The target is the protein component of bacterial ribonuclease P.

Target sequence: MLKKKQRMTKSQFDHYFKSGRKIHGEYLDIIYTESKCFHGAVVVGKKVFKKALLRNKLRRRIYSILYNLHKTHGFFGVYIILSKPTTSRAGFKEVQAEVRSLLAKSGVTQLE

Starting nanobody, numbered sequentially along the chain: EVQLVESGGGLVQAGGSLRLSCVASGIIGSDHRMAWYRQPPGNERDWVATIFPDGTAYADSVKGRFTVSRDNAKNTLYLQMNSLEPEDTATYYCWDKRNKIWGQGTLVTVSS

Predicted complex (target, then binder):
Amino acid sequence: MLKKKQRMTKSQFDHYFKSGRKIHGEYLDIIYTESKCFHGAVVVGKKVFKKALLRNKLRRRIYSILYNLHKTHGFFGVYIILSKPTTSRAGFKEVQAEVRSLLAKSGVTQLE
Amino acid sequence: EVQLVESGGGLVQAGGSLRLSCVASGIIGSDHRMAWYRQPPGNERDWVATIFPDGTAYADSVKGRFTVSRDNAKNTLYLQMNSLEPEDTATYYCWDKRNKIWGQGTLVTVSS
């Protein structure tokens, strides 16, 4: 779980959202900027889940997937993850598989 | 066609040191990411260290003992490995993000 001081400012978000490389998936879009930093944001809107508890649970799961990739596979960069309404029907394994697939297919990190 | 060739592996006693080299047959430049990975016998390939244009990062298991560096004039990436432990036994691979290629690997065996 990311600590409060590791969250993007509004200005940082707007910058990376505008300038980042866009990678589209079924459940998620990833906006990525090459960097030695491991830093980012996960956006889960009310169209995905109306209850805040469920939105926070999904955010934590996506952050944990990225943290694991960072520690074990050397994932680095500034990321913005945008959850689509389709994510509400996806399980943890499906979200994990898509994150890994999008990052591998795009050449952002070496998996395997 | 860029190729990466690792060298410098061998048998070394615990507590010893080795320096691995990865020579590129083309331009790798200081402006993109390269990394070292290792594959212990019978296990998956693990991240070891990454060099960026403006910094370095290390897996927790090697931090303080290993140093990654590069010599752009020689098109060579290095991994200085100190205080080697039997758990460091693996085939070491270099990886170039720009060209998305691996080297063939060099075996390091650390005996107790």

All structures here are predictions, and every effect on binding is judged from those models rather than measured.

The first design makes T50P/F52K/G55L/K100Q, and predicted binding is sharply reduced. In the starting nanobody, our first incumbent, Phe52 of CDR2 packs against the target's Lys36 and Phe76, while the other replaced residues only graze the target. The new design has no reliable bound pose. A lysine at 52 would trade an aromatic surface for a positive charge beside Lys36, though any of the mutations could contribute.

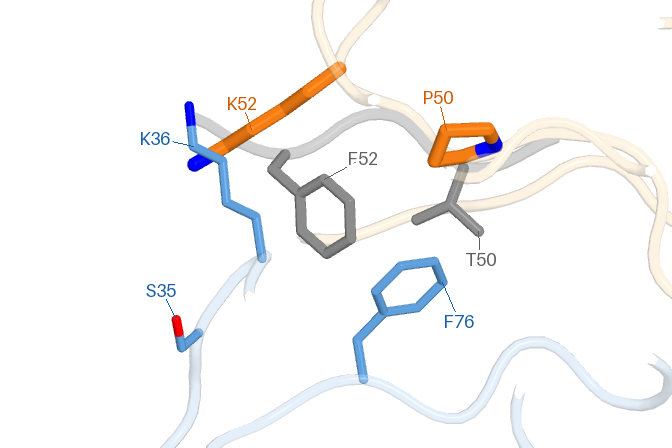
F52K and T50P overlaid on the incumbent's pose near target Lys36 and Phe76, with old side chains gray, new ones orange and target residues blue. In every panel, a dashed line is a polar contact in that particular model; the text counts only contacts that most of the models share.

With R33Q/P53I/A57R/K97R, predicted binding is also greatly reduced. The incumbent's Arg33 in CDR1 and Lys97 in CDR3 both form salt bridges with target Glu34, and they hydrogen-bond to the target backbone at Gly74 and Gly107, respectively. Glutamine gives up one charge and arginine reshapes the other. The model cannot place this design with confidence, so the cause stays open.

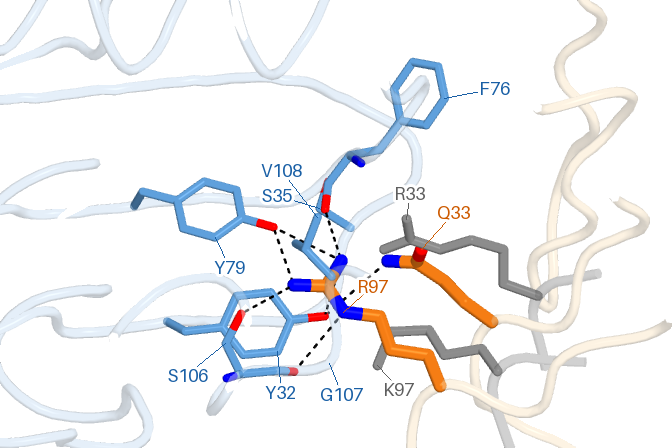
K97R and R33Q, with target Tyr32, Phe76, Tyr79 and Gly107.

R33K/T50S/D54E/G55Y leaves predicted binding much reduced, with no dependable pose. The binder's Asp54 normally makes a salt bridge with target Lys36 and uses its backbone to hydrogen-bond to it. The mutations at 33 and 54 preserve charge but alter reach, which may matter, as may a bulky tyrosine in place of the flexible Gly55.

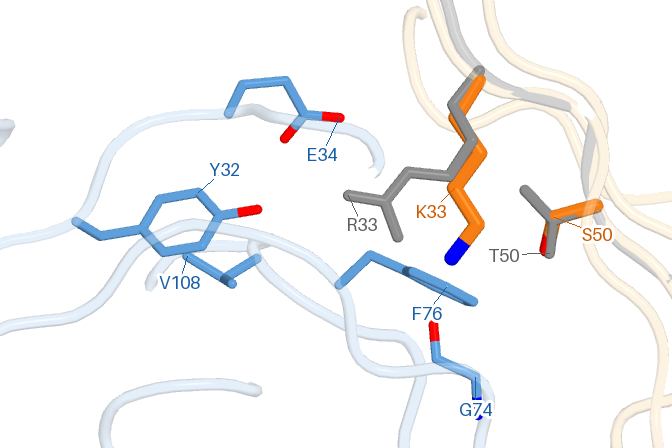
R33K and T50S on the incumbent's pose, near target Glu34, Gly74 and Phe76.

Next comes F52W/D54K, for which predicted binding is heavily reduced. Both positions face target Lys36. Reversing the charge at 54 would turn attraction into repulsion, and tryptophan needs more room than phenylalanine. Either could explain why no convincing complex emerges.

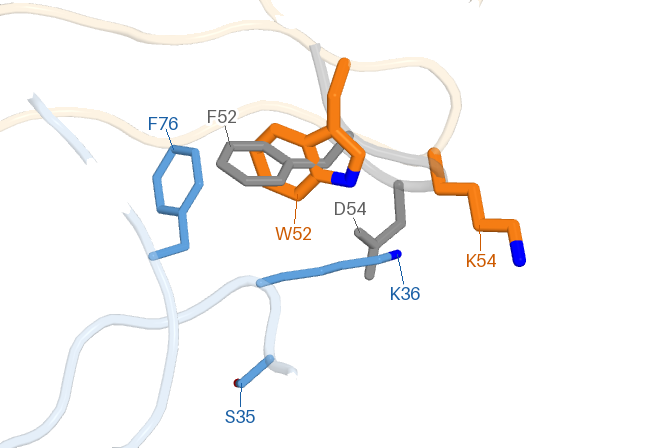
F52W and D54K beside target Ser35, Lys36 and Phe76.

Predicted binding is far reduced for F52Y/D54S/G55T/K100L. Tyrosine keeps the ring that lies against target Lys36 and Phe76 but adds a hydroxyl, while serine cannot make Asp54's salt bridge. With the pose uncertain, those effects cannot be separated from the mutations at 55 and 100.

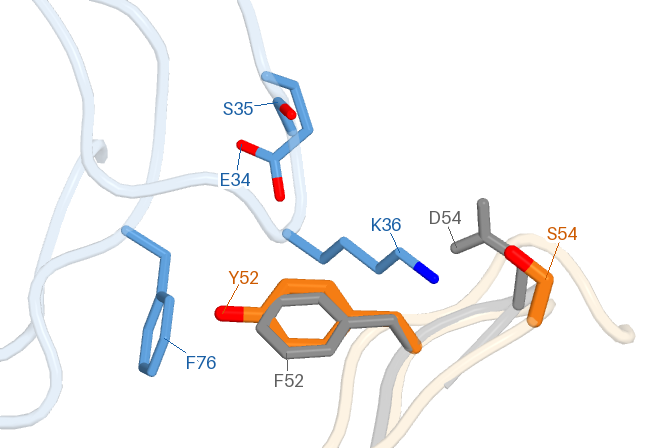
F52Y and D54S on the incumbent's pose, with target Glu34, Lys36 and Phe76.

The design R33G/T50S/F52I/K100Y shows strongly reduced predicted binding and no settled pose. Glycine removes the side chain that reaches target Glu34 and Gly74, and isoleucine, though hydrophobic, lacks a flat face to offer target Phe76. The binder probably loses support in both CDR1 and CDR2.

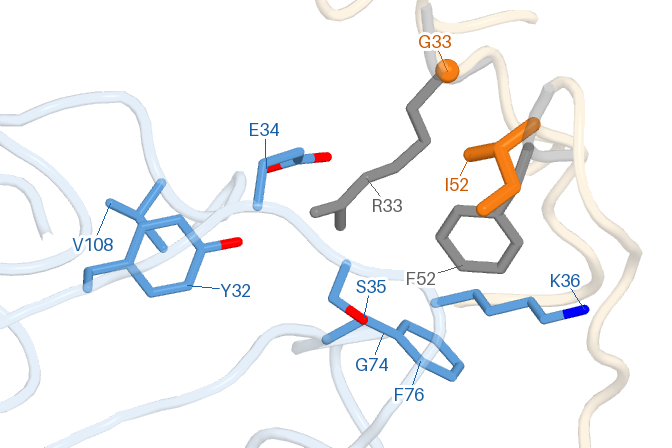
F52I and R33G on the incumbent's pose, near target Glu34, Lys36, Gly74 and Phe76.

For A57F/W95Y, predicted binding is again greatly reduced. In the incumbent, Ala57 rests on target Phe76, and Trp95 of CDR3 packs against and hydrogen-bonds to target Gln110. Tyrosine has a smaller ring system and a differently placed donor, so it may not reproduce that fit. The model finds no trustworthy pose, and Phe57 could equally be responsible.

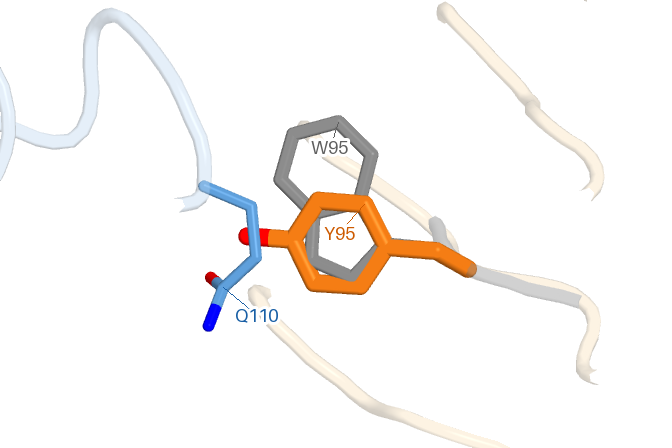
W95Y on the incumbent's pose, next to target Gln110.

F52Y/D54G gives a large reduction in predicted binding. Glycine removes the carboxylate that pairs with target Lys36 and may loosen CDR2. The binder can no longer be placed reliably, but since F52Y once more accompanies the loss of Asp54, neither mutation can be blamed alone.

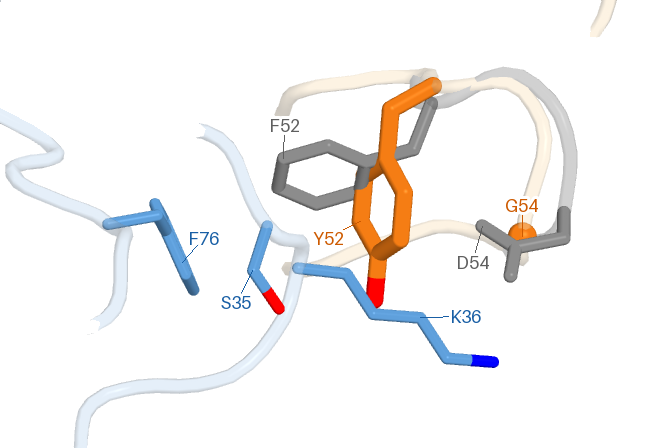
F52Y and D54G on the incumbent's pose, beside target Lys36 and Phe76.

Under D54N/K100R, predicted binding is reduced, though less drastically, and the pose survives. Asn54 keeps the packing and backbone hydrogen bond with target Lys36, but an ordinary hydrogen bond replaces the salt bridge. Arg100 in CDR3 only brushes target Ser106 and Gly107. Because asparagine is nearly the same shape as aspartate, the missing charge is the likeliest cost.

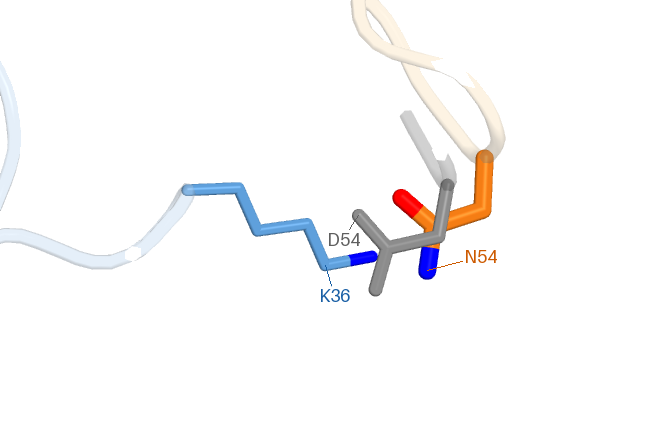
D54N facing target Lys36.

S30G/R33Q/K97R/K100R brings steeply reduced predicted binding, without a credible pose. The binder's Ser30 has no lasting target contact to lose, but both partners of target Glu34 change. R33Q and K97R have now appeared together in two poor designs, which casts suspicion on the pair without telling them apart.

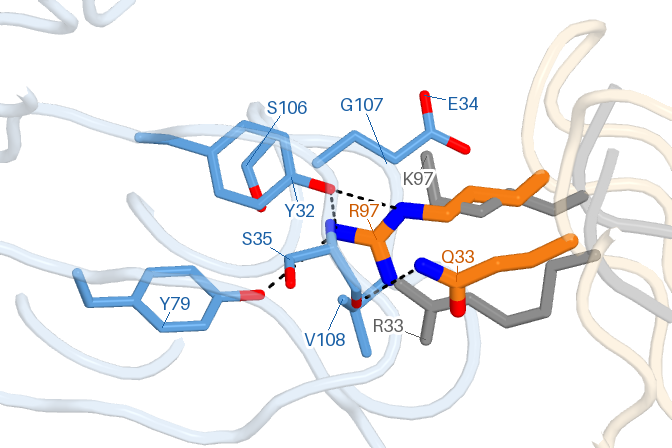
K97R and R33Q among target Tyr32, Glu34, Tyr79 and Gly107.

With D31T/R33Q/G55S/A57R, predicted binding is improved, and this design becomes the incumbent. Gln33 gives up the bonds to target Glu34 and Gly74 and only skims Phe76. Arg57 packs on that ring as alanine did, presumably with more surface to offer. Thr31 makes no steady contact, and Ser55 just grazes target Lys36.

Elsewhere, the binder's Tyr37, Thr50 and Lys100 gain packing on target His73, Phe76 and Thr109, respectively. Asp54 keeps only its salt bridge to target Lys36, and the binder's Asp60 loses its bridge to target Lys71. The added packing may outweigh these losses, but no single mutation can take the credit. R33Q is evidently tolerable here, which points toward K97R in the earlier designs that combined them.

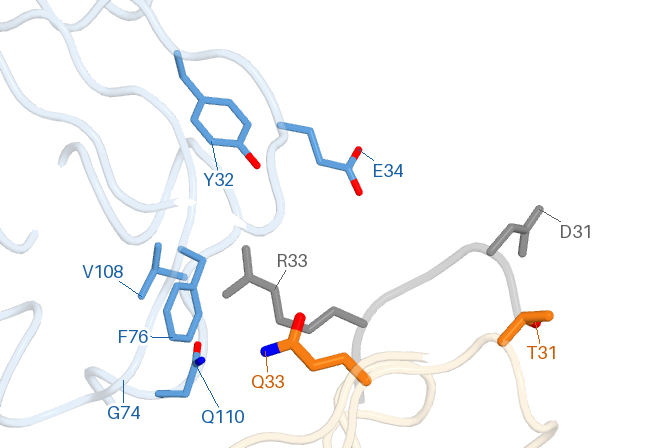
R33Q and D31T, with target Glu34, Gly74 and Phe76.

Against this new incumbent, T50W/F52Q has much reduced predicted binding. Thr50 and Phe52 both pack on target Phe76. Tryptophan may crowd that ring while glutamine withdraws its aromatic partner, and the model settles on no clear complex.

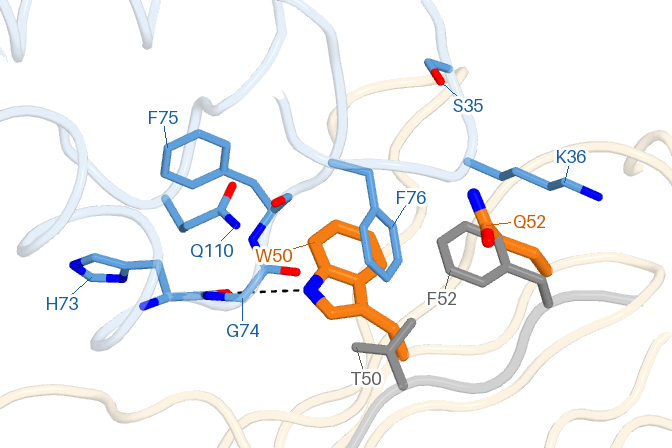
T50W and F52Q near target Lys36, Gly74 and Phe76.

Predicted binding is sharply reduced by T56I/K100R. A pose remains, in which Arg100 leaves target Thr109 to pack on Gly107 and hydrogen-bond to its backbone. Like the threonine it replaces, Ile56 has no steady contact. The binder's Thr50 slips off target Phe76, while Asp60 regains target Lys71 and Trp102 packs on target Gln110. These contacts do not explain so large a drop.

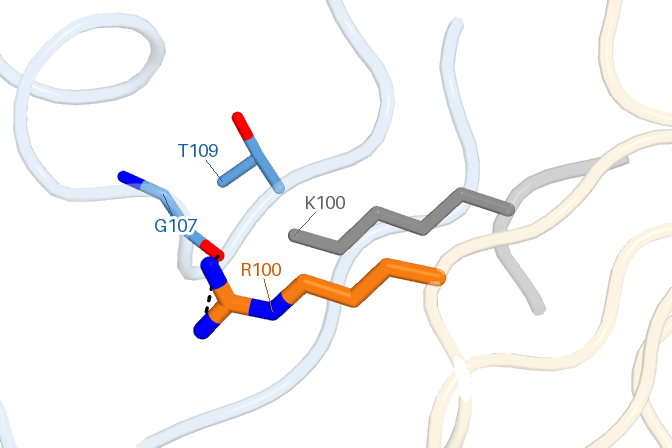
K100R with target Gly107 and Thr109.

T50I/F52W/D54Y/S55T rewrites much of CDR2, and predicted binding is greatly reduced. Tyr54 cannot form the salt bridge to target Lys36, and the larger side chains at 50 and 52 must fit around target Phe76. Lost charge and crowding are both plausible reasons for the lack of a firm pose.

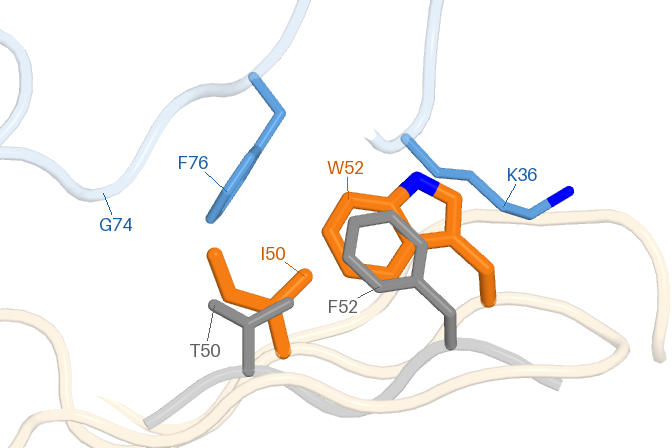
F52W and T50I beside target Lys36, Gly74 and Phe76.

The pair T50E/R57K leaves predicted binding far reduced, with the binder's placement uncertain. Both original residues lie against target Phe76. Glutamate would bring a negative charge to a nonpolar contact, and lysine keeps arginine's charge but lacks its flat guanidinium group, which suits aromatic rings.

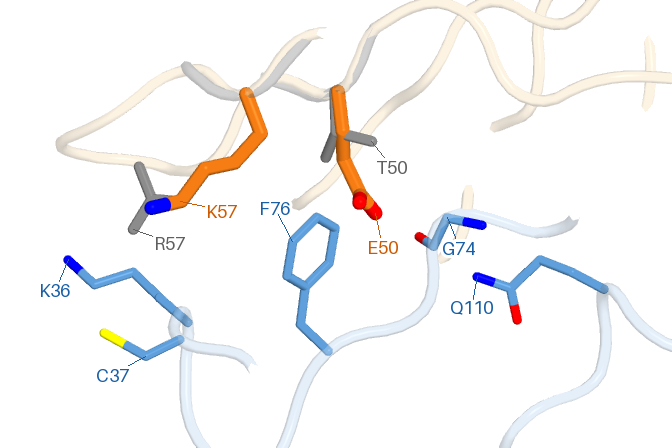
R57K and T50E on the incumbent's pose, near target Gly74 and Phe76.

For S55G/W95N, the reduction in predicted binding is large, and no reliable pose is found. Position 55 merely returns to the glycine that the starting design tolerates. The likelier problem is Asn95, which is too small to replace tryptophan's broad contact with target Gln110.

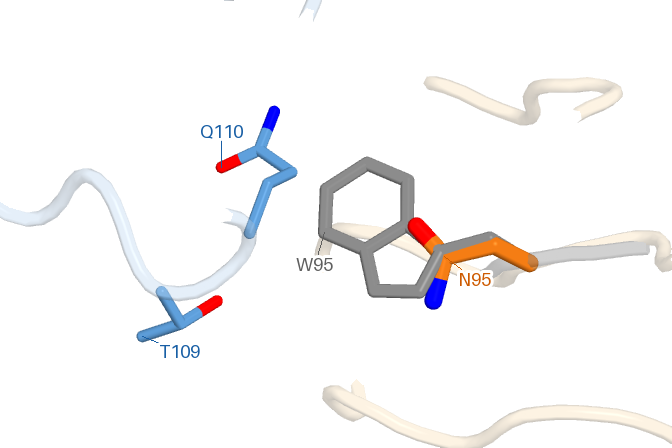
W95N on the incumbent's pose, with target Thr109 and Gln110.

F52Y/D54N results in heavily reduced predicted binding. Asparagine again removes the salt bridge to target Lys36, and this time there is no convincing pose. The earlier Asn54 design kept one, so the hydroxyl on Tyr52 may add a penalty, although the two designs also differ elsewhere.

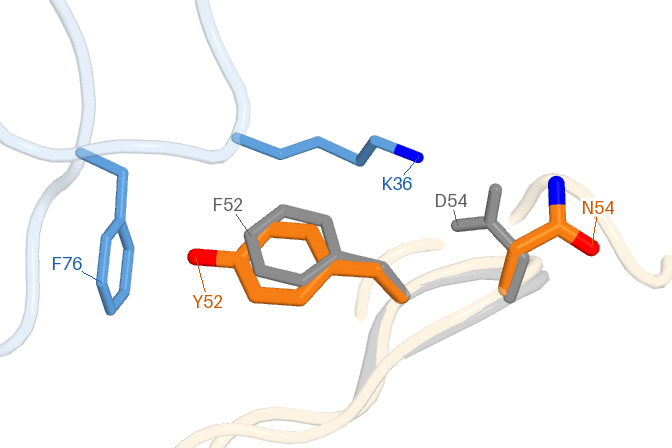
F52Y and D54N on the incumbent's pose, facing target Lys36 and Phe76.

With D54F/S55T/R57M/W95R, predicted binding is strongly reduced. The mutations remove the charge paired with target Lys36, the arginine on target Phe76 and the tryptophan against target Gln110. With so much of the interface disturbed and no dependable pose, their shares cannot be assigned.

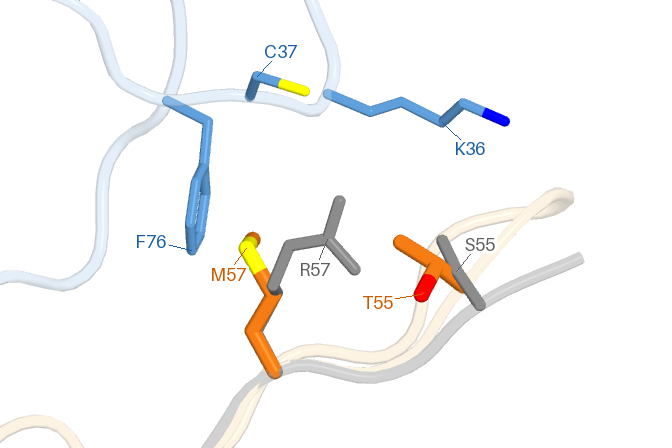
R57M and S55T on the incumbent's pose, near target Lys36 and Phe76.

The design P53E/K100R has greatly improved predicted binding and takes over as the incumbent. Glu53 lightly touches target Lys36, where proline had no steady contact, and Arg100 packs on target Gly107 instead of Thr109. The whole pose shifts. The binder's Gln33 now packs on target Phe76 and hydrogen-bonds to its backbone. Framework Tyr37 trades its packing and backbone bond at target His73 for a bond to that side chain, and framework Trp47 loses its backbone pairing with target Thr72.

Every earlier design containing K100R fared poorly, so Glu53 is the tempting explanation: it adds negative charge near Lys36 and lifts proline's constraint on CDR2. It is never tested alone, however, and the gain may need both mutations.

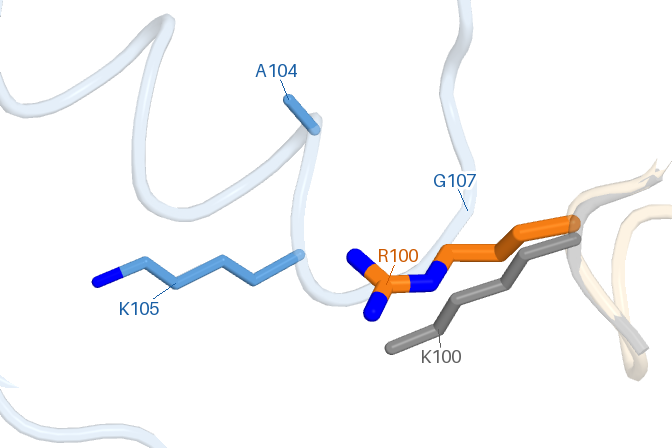
K100R, with the previous binder overlaid on the new pose, near target Ala104, Lys105 and Gly107.

The best design overall carries D31T/R33Q/P53E/G55S/A57R/K100R, with a confidently modelled interface and predicted binding far improved over the start.

Final sequence: EVQLVESGGGLVQAGGSLRLSCVASGIIGSTHQMAWYRQPPGNERDWVATIFEDSTRYADSVKGRFTVSRDNAKNTLYLQMNSLEPEDTATYYCWDKRNRIWGQGTLVTVSS

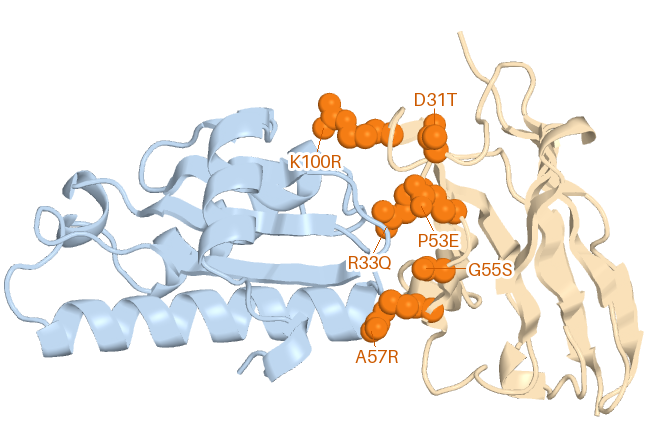
The whole final complex, with the target pale blue, the binder pale orange and side chains that differ from the start as orange spheres.

The predictions favor a binder that surrounds target Phe76, here with Gln33, Thr50, Phe52, Ser55 and Arg57. That means phenylalanine at 52, a compact threonine at 50, and glutamine and arginine along the rim. They also favor negative charge near target Lys36, with Asp54 making the salt bridge and Glu53 close by.

On the CDR3 side, the models favor Trp95 against target Thr109 and the Gly107 backbone, and Lys97 hydrogen-bonding to target Tyr32, Tyr79 and the Ser106 backbone. The binder's Arg98 supplies the positive partner for target Glu34, and Arg100 rests on Gly107. The framework matters too: Trp47 covers target Thr72 to Gly74, Tyr37 bonds to His73, and Tyr37, Arg45 and Trp102 pack around Gln110.

The predictions argue against removing or reversing the charge at binder position 54, and against replacing Thr50, Phe52, Trp95 or Lys97, even with similar residues. Every design that does so has reduced predicted binding, though always alongside other mutations, so these are warnings drawn from patterns rather than isolated effects.